Shaping a Minibinder Against YusO

This site on YusO, a bacterial helix-turn-helix transcriptional regulator, poses a problem of mixed chemistry. Its helices present oily leucines, isoleucines and valines, interrupted by charged arginines and by loops with exposed polar groups. A binder has to cover the oily surface without stranding those groups away from water.

Target sequence: MRRSERSREAATTDEAEALTLMRLVHLIEAANQDRATSSLDLRQRLVIQGLGLWGPTPIAAVGQRLGVSPSTMTGLADRLERGGYVERCRHPSDRRATVLALTRKGHRAFEGEKEYYKRLIAQALAQLDAGARGLVLRALAELPWAHGTPPQGRQETRGSDLRRSRATSRGVRVRRP

The starting binder, 70 residues in three helices: GEEEMEEWLKKAKEKYFKKFRKALEKDSEKEIQEAIDGLAAAIAKYVEFYTGSKQKALQAFKVAKLILGL

Predicted complex (target, then binder):
Amino acid sequence: MRRSERSREAATTDEAEALTLMRLVHLIEAANQDRATSSLDLRQRLVIQGLGLWGPTPIAAVGQRLGVSPSTMTGLADRLERGGYVERCRHPSDRRATVLALTRKGHRAFEGEKEYYKRLIAQALAQLDAGARGLVLRALAELPWAHGTPPQGRQETRGSDLRRSRATSRGVRVRRP
Amino acid sequence: GEEEMEEWLKKAKEKYFKKFRKALEKDSEKEIQEAIDGLAAAIAKYVEFYTGSKQKALQAFKVAKLILGL
Repeated sequence: MRRSERSREAATTDEAEALTLMRLVHLIEAANQDRATSSLDLRQRLVIQGLGLWGPTPIAAVGQRLGVSPSTMTGLADRLERGGYVERCRHPSDRRATVLALTRKGHRAFEGEKEYYKRLIAQALAQLDAGARGLVLRALAELPWAHGTPPQGRQETRGSDLRRSRATSRGVRVRRP
Repeated sequence: GEEEMEEWLKKAKEKYFKKFRKALEKDSEKEIQEAIDGLAAAIAKYVEFYTGSKQKALQAFKVAKLILGL
């Protein structure tokens, strides 16, 4: 019966998927031992990822995008600054705003994690046929915090008028003349 | 129709992102995982709608859950 065949096929697919997921988990664990951010928790990693994608961003805006309170965001920023991943700068067009920016160490961590996640995401998506893969990618598109939603245009992704935060302007301006 | 599915998915993404942000504020690993599971389930339903296949939807769930949990 065709239903019986489909049930067997589904079970076979589930077994193959389980083996693939086990391999991906193993790869994640092995790479985590080598990542520069292996000691950071999820919220700290999300801050680094966000700043890498958005460039220098007001602390309040980072907190809003993550959905955490100002006091939580201040604590995350403090810990990341102590770890050497971020630095605080003054906002060039709003003197009362503090901008959070990646240091050179923070940029290295962002680039290392970006390449790592690209490989894992590609491996995961490869488990889907092309049609289903396209649908998953469409559904994942424009998640509020995933990536790709840049800070508004000419916002202070440049951070360069804050000379004391030199590491920030270097990493942020790899493009965008 | 498709327009309704796209609108439904947009609302589902907003709902589960809101849950995810609340879970981040609490630093609750359980609630973070629940928000991820909800969004993955919404993605699976989206795939089921366009493919007509529960098998493809299940695969999409597992893949989306893995990606979102990174």

All structures and binding effects here are computed, not measured. Each variant mutates the working design, meaning the best binder so far, and is compared with it.

Variant 1. Arginine 21 to leucine comes with leucine 66 to tyrosine. The arginine hydrogen-bonds to the backbone of target Gln64, and the leucine touches target Leu24. Predicted binding is about the same, so neither mutation is kept. The new side chains meet target Leu66 and Ala124 respectively, perhaps offsetting the contacts lost.

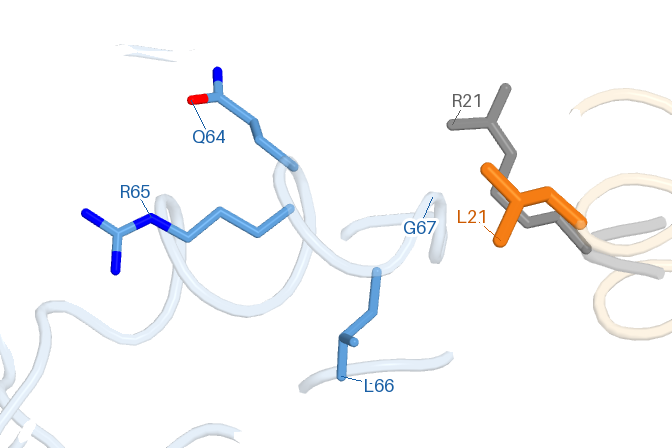
Arginine 21 to leucine beside target Gln64 through Gly67, with the old side chain gray, the new one orange and target residues blue. Only one of the repeated predictions is pictured each time, with dashes for its possible hydrogen bonds; only those that persist from model to model count as bonds in the text.

Variant 2. Phenylalanine 17, which rests on target Pro144 and Trp145, changes to isoleucine, and leucine 58, with no steady target contact, to proline. Computed binding goes down. Ile17 retains only Trp145, and the proline probably strains the binder's third helix, though either could be responsible.

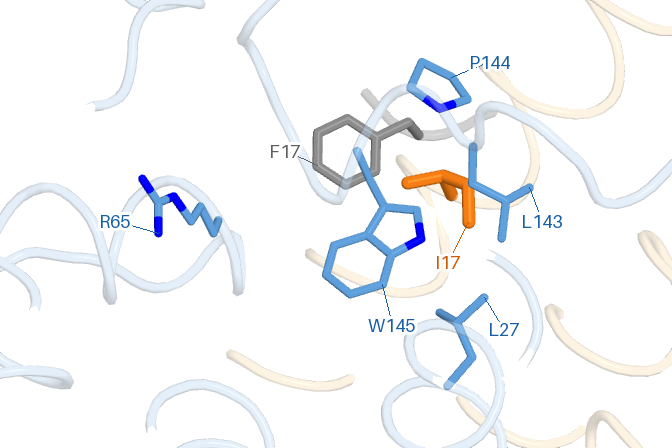
Phenylalanine 17 to isoleucine near target Pro144 and Trp145.

Variant 3. Isoleucine 43 to tyrosine is paired with leucine 70 to alanine. Ile43 sits against target Val136, Ala139 and Leu140, and Leu70 against target Ile28, Tyr117 and Leu120. The modelled interaction gets much weaker, with no reliable bound arrangement. Tyrosine may crowd one hydrophobic patch while alanine leaves the other bare.

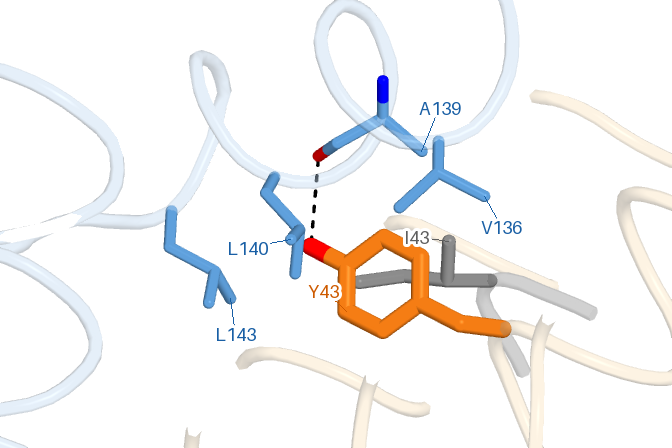
Isoleucine 43 to tyrosine near target Val136, Ala139 and Leu140.

Variant 4. Phenylalanine 17 to threonine and arginine 21 to lysine alter the first helix, where the ring meets target Pro144 and Trp145 and the arginine meets target Gln64 and Gly67. Predicted binding is stronger, and both mutations are kept. Thr17 still touches Pro144, while Lys21 hydrogen-bonds to the backbone of target Arg65 and lies along target Leu66 and Gly67. Lysine may fit this stretch better, but its contribution cannot be separated from threonine's.

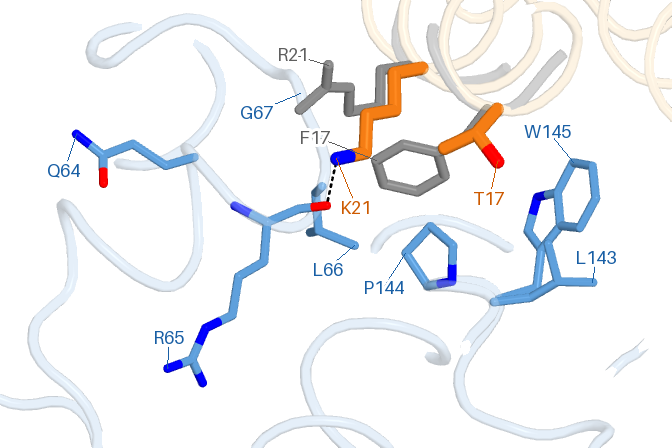
Arginine 21 to lysine and phenylalanine 17 to threonine, with target Arg65, Gly67 and Pro144.

Variant 5. Tyrosine 50, against target Leu135, changes to phenylalanine, and alanine 60, which grazes target Leu128 and Val136, to leucine. Computed binding drops sharply, and the binder's placement becomes uncertain. Position 60 may lack room for leucine.

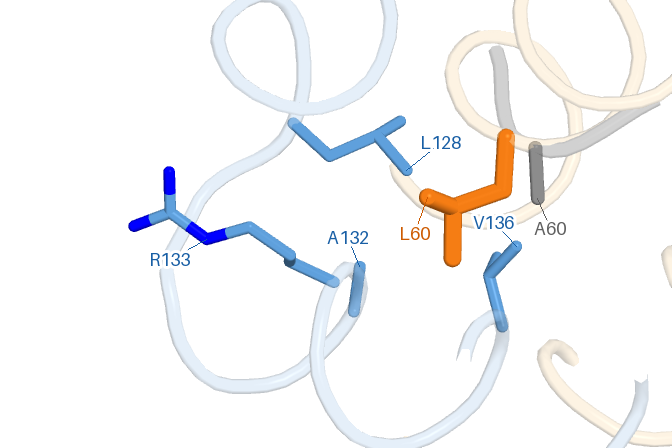
Alanine 60 to leucine, overlaid on the earlier design's pose near target Leu128 and Val136.

Variant 6. Alanine 60 to leucine now accompanies leucine 66 to glutamate. Ala60 skims target Leu128 and Val136, while binder Leu66 contacts target Leu24 and Val25. Predicted binding is far weaker, and no dependable complex emerges. Crowding at 60 could explain this, as could a charge placed against oily side chains.

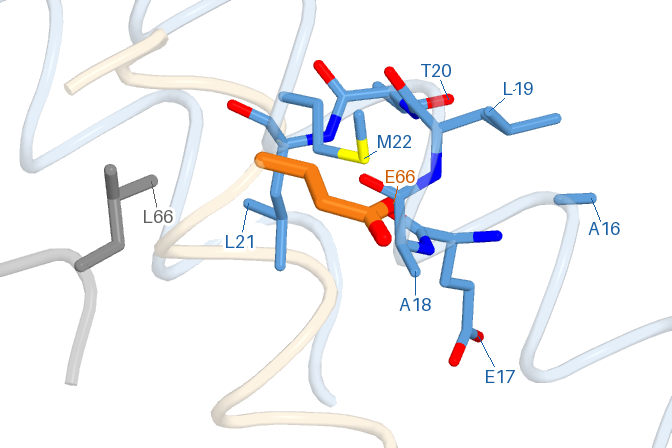
Leucine 66 to glutamate, overlaid on the earlier design's pose near target Glu17, Thr20 and Leu21.

Variant 7. Lysine 21, lying along target Arg65 through Gly67, changes to leucine, and alanine 60, beside target Leu128 and Val136, to arginine. The modelled interaction weakens greatly, leaving no trustworthy contacts to read. Every enlargement of Ala60 so far shares this result, suggesting a tight space, although none is tested alone.

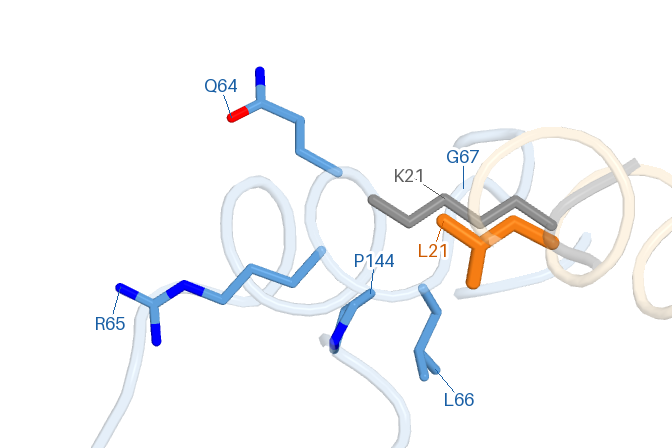
Lysine 21 to leucine, overlaid on the earlier design's pose near target Arg65, Leu66 and Gly67.

Variant 8. Aspartate 27 to asparagine joins leucine 66 to valine. The aspartate forms a salt bridge with target Arg43, and the leucine leans on target Leu24 and Val25. Computed binding is essentially unchanged, and the working design stays. Asn27 touches Arg43 without the bridge, and Val66 only brushes the target, so neither original interaction appears essential.

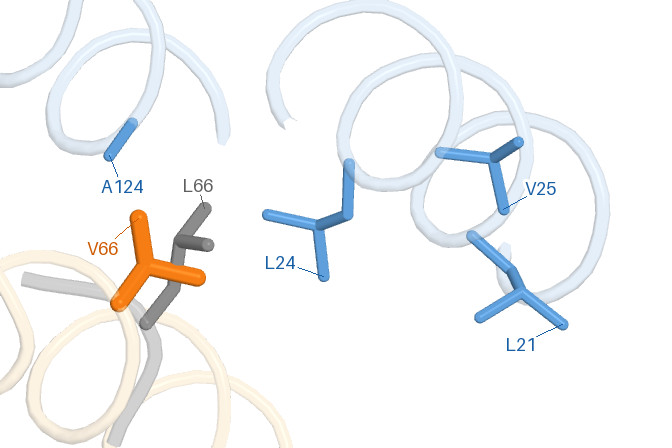
Leucine 66 to valine near target Leu24, Val25 and Ala124.

Variant 9. Glutamate 25, hydrogen-bonded to target Ser69 and Thr72, changes to aspartate, and isoleucine 43, against target Val136, Ala139 and Leu140, to glycine. Predicted binding is much weaker. Asp25 preserves the hydrogen bonds, but Gly43 scarcely reaches Ala139. Glycine is the likelier cause, since it removes hydrophobic bulk and tends to loosen helices.

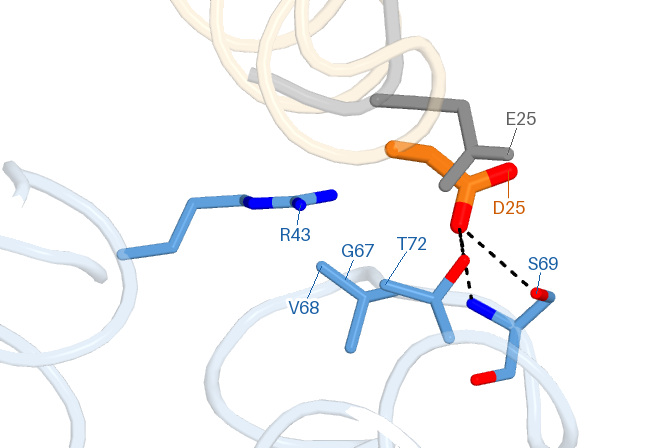
Glutamate 25 to aspartate near target Ser69 and Thr72.

Variant 10. Glutamate 25 to aspartate returns, this time with tyrosine 50 to alanine. The glutamate bonds to target Ser69 and Thr72, and the tyrosine covers target Leu135. Computed binding goes up, and both mutations carry forward. Asp25 keeps those bonds, touches target Val68 and hydrogen-bonds through its own backbone to target Arg43, while Ala50 still reaches Leu135. The shorter acid may draw the helix closer, though removing the ring could also help.

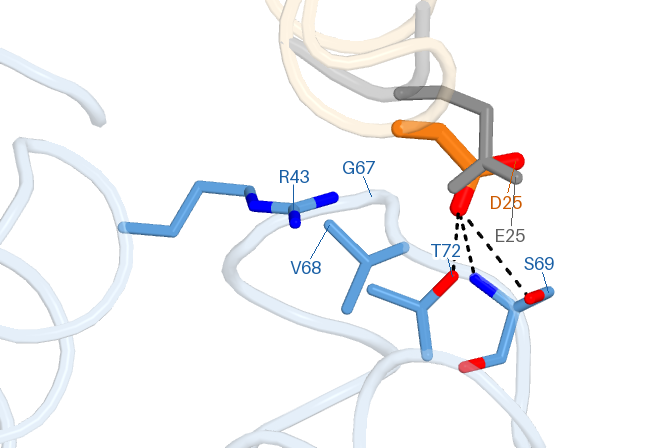
Glutamate 25 to aspartate among target Arg43, Val68, Ser69 and Thr72.

Variant 11. Leucine 24 to histidine is combined with leucine 70 to tyrosine. Binder Leu24 nestles among target Leu42, Arg43, Leu46 and Val68, and binder Leu70 among target Ile28, Tyr116, Tyr117 and Leu120. The modelled interaction gets far weaker, with no convincing placement. Rigid, partly polar rings may fit poorly at either spot.

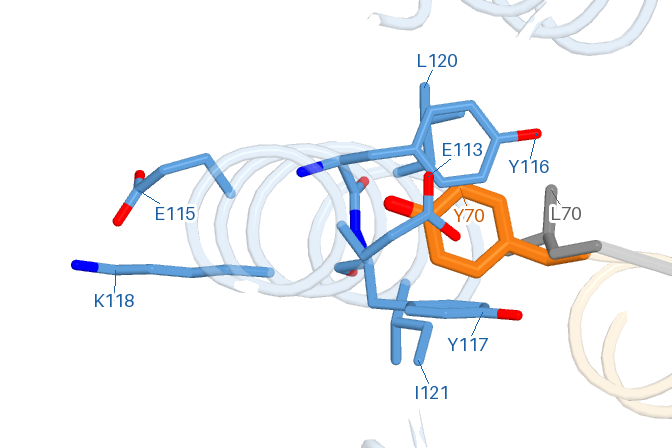
Leucine 70 to tyrosine, overlaid on the earlier design's pose near target Tyr116, Tyr117 and Leu120.

Variant 12. Aspartate 27, paired with target Arg43, changes to asparagine, and leucine 68, touching target Leu140, to glutamate. Computed binding falls steeply, and the bound geometry is uncertain. Because variant 8 tolerates Asn27, the likely cause is glutamate's charge on a hydrophobic surface.

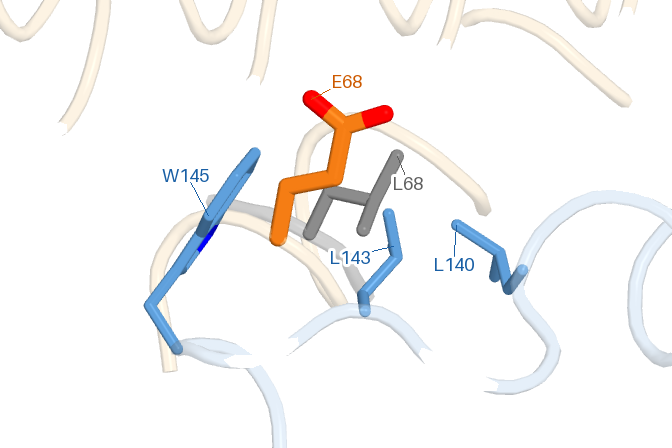
Leucine 68 to glutamate near target Leu140, Leu143 and Trp145.

Variant 13. Phenylalanine 20 to tyrosine comes with lysine 62 to leucine. The phenylalanine contacts target Leu46 and Trp145, and the lysine target Leu21. The modelled interaction gets stronger, and both enter the working design. Tyr20 keeps Trp145, Leu62 meets target Leu24 and Ile28, and binder Leu58 now reaches target Leu21. Better hydrophobic coverage of this target helix is a plausible reason, although tyrosine may contribute.

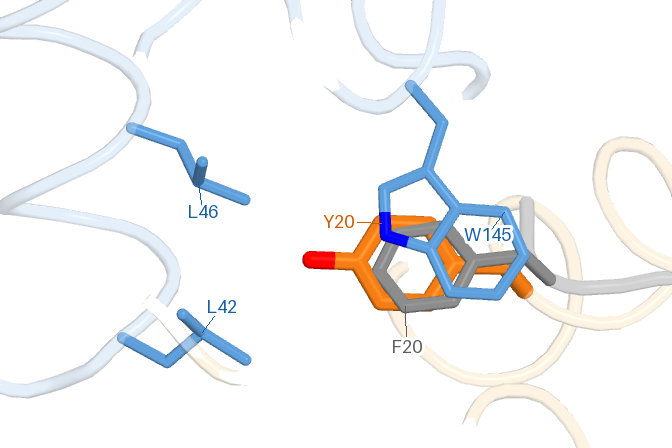
Phenylalanine 20 to tyrosine near target Leu42, Leu46 and Trp145.

Variant 14. Glutamine 59, against target Thr20, changes to valine, and glycine 69, whose backbone hydrogen-bonds to target Arg35, to aspartate. Predicted binding is weaker. Val59 adds contacts with target Gln127 and Leu128, and Asp69 gains a salt bridge to Arg35, so the contacts do not explain the decline.

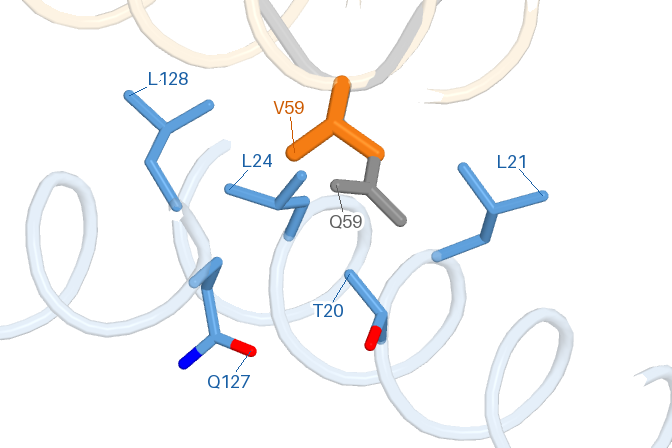
Glutamine 59 to valine near target Thr20, Gln127 and Leu128.

Variant 15. Lysine 21 to phenylalanine accompanies leucine 24 to tryptophan. The lysine follows target Arg65 through Gly67, and the leucine rests on target Leu42, Arg43 and Leu46. Computed binding goes down a long way. Phe21 instead meets target Pro151, Trp24 only grazes Leu42, and binder Asp25 and Asp27 lose Arg43. The added bulk seems to displace the first helix.

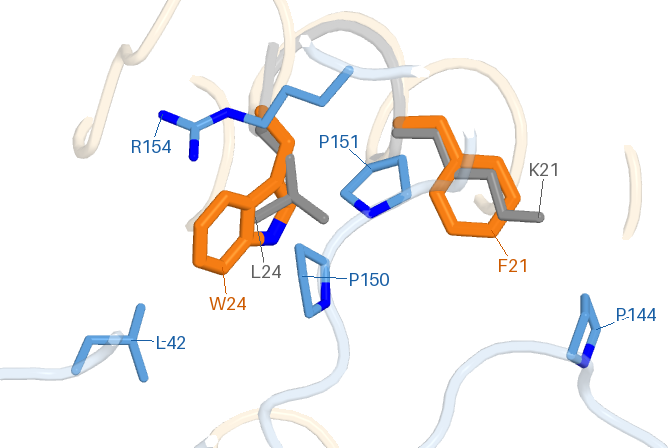
Leucine 24 to tryptophan and lysine 21 to phenylalanine, with the old binder overlaid on the new pose near target Leu42 and Pro151.

Variant 13 is the best design overall, with far stronger predicted binding than the start. Its new residues are Thr17, Tyr20, Lys21, Asp25, Ala50 and Leu62.

Final sequence: GEEEMEEWLKKAKEKYTKKYKKALDKDSEKEIQEAIDGLAAAIAKYVEFATGSKQKALQAFLVAKLILGL

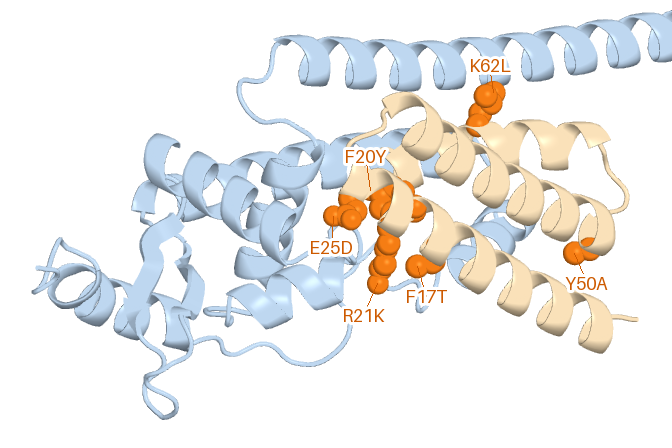
The final complex, with the target pale blue, the binder pale orange and side chains that differ from the start as orange spheres.

The predictions favor an interface carried by medium-sized aliphatic side chains: binder Leu24 against target Leu42 and Leu46, Ile43 and Leu68 around target Leu140, Leu62 against target Leu24 and Ile28, and Leu70 beside target Tyr117. They also favor lysine at 21 for the target's Arg65 backbone, aspartate at 25 for target Ser69 and Thr72, and an aromatic ring at 20 against target Trp145. Small residues suffice at binder positions 17 and 50.

Because the mutations come in pairs, advice on single positions is an inference. On the binder, the predictions argue against enlarging Ala60, putting rings at 24, shrinking or greatly enlarging 43 and 70, placing acids at 66 or 68, and introducing proline into the third helix.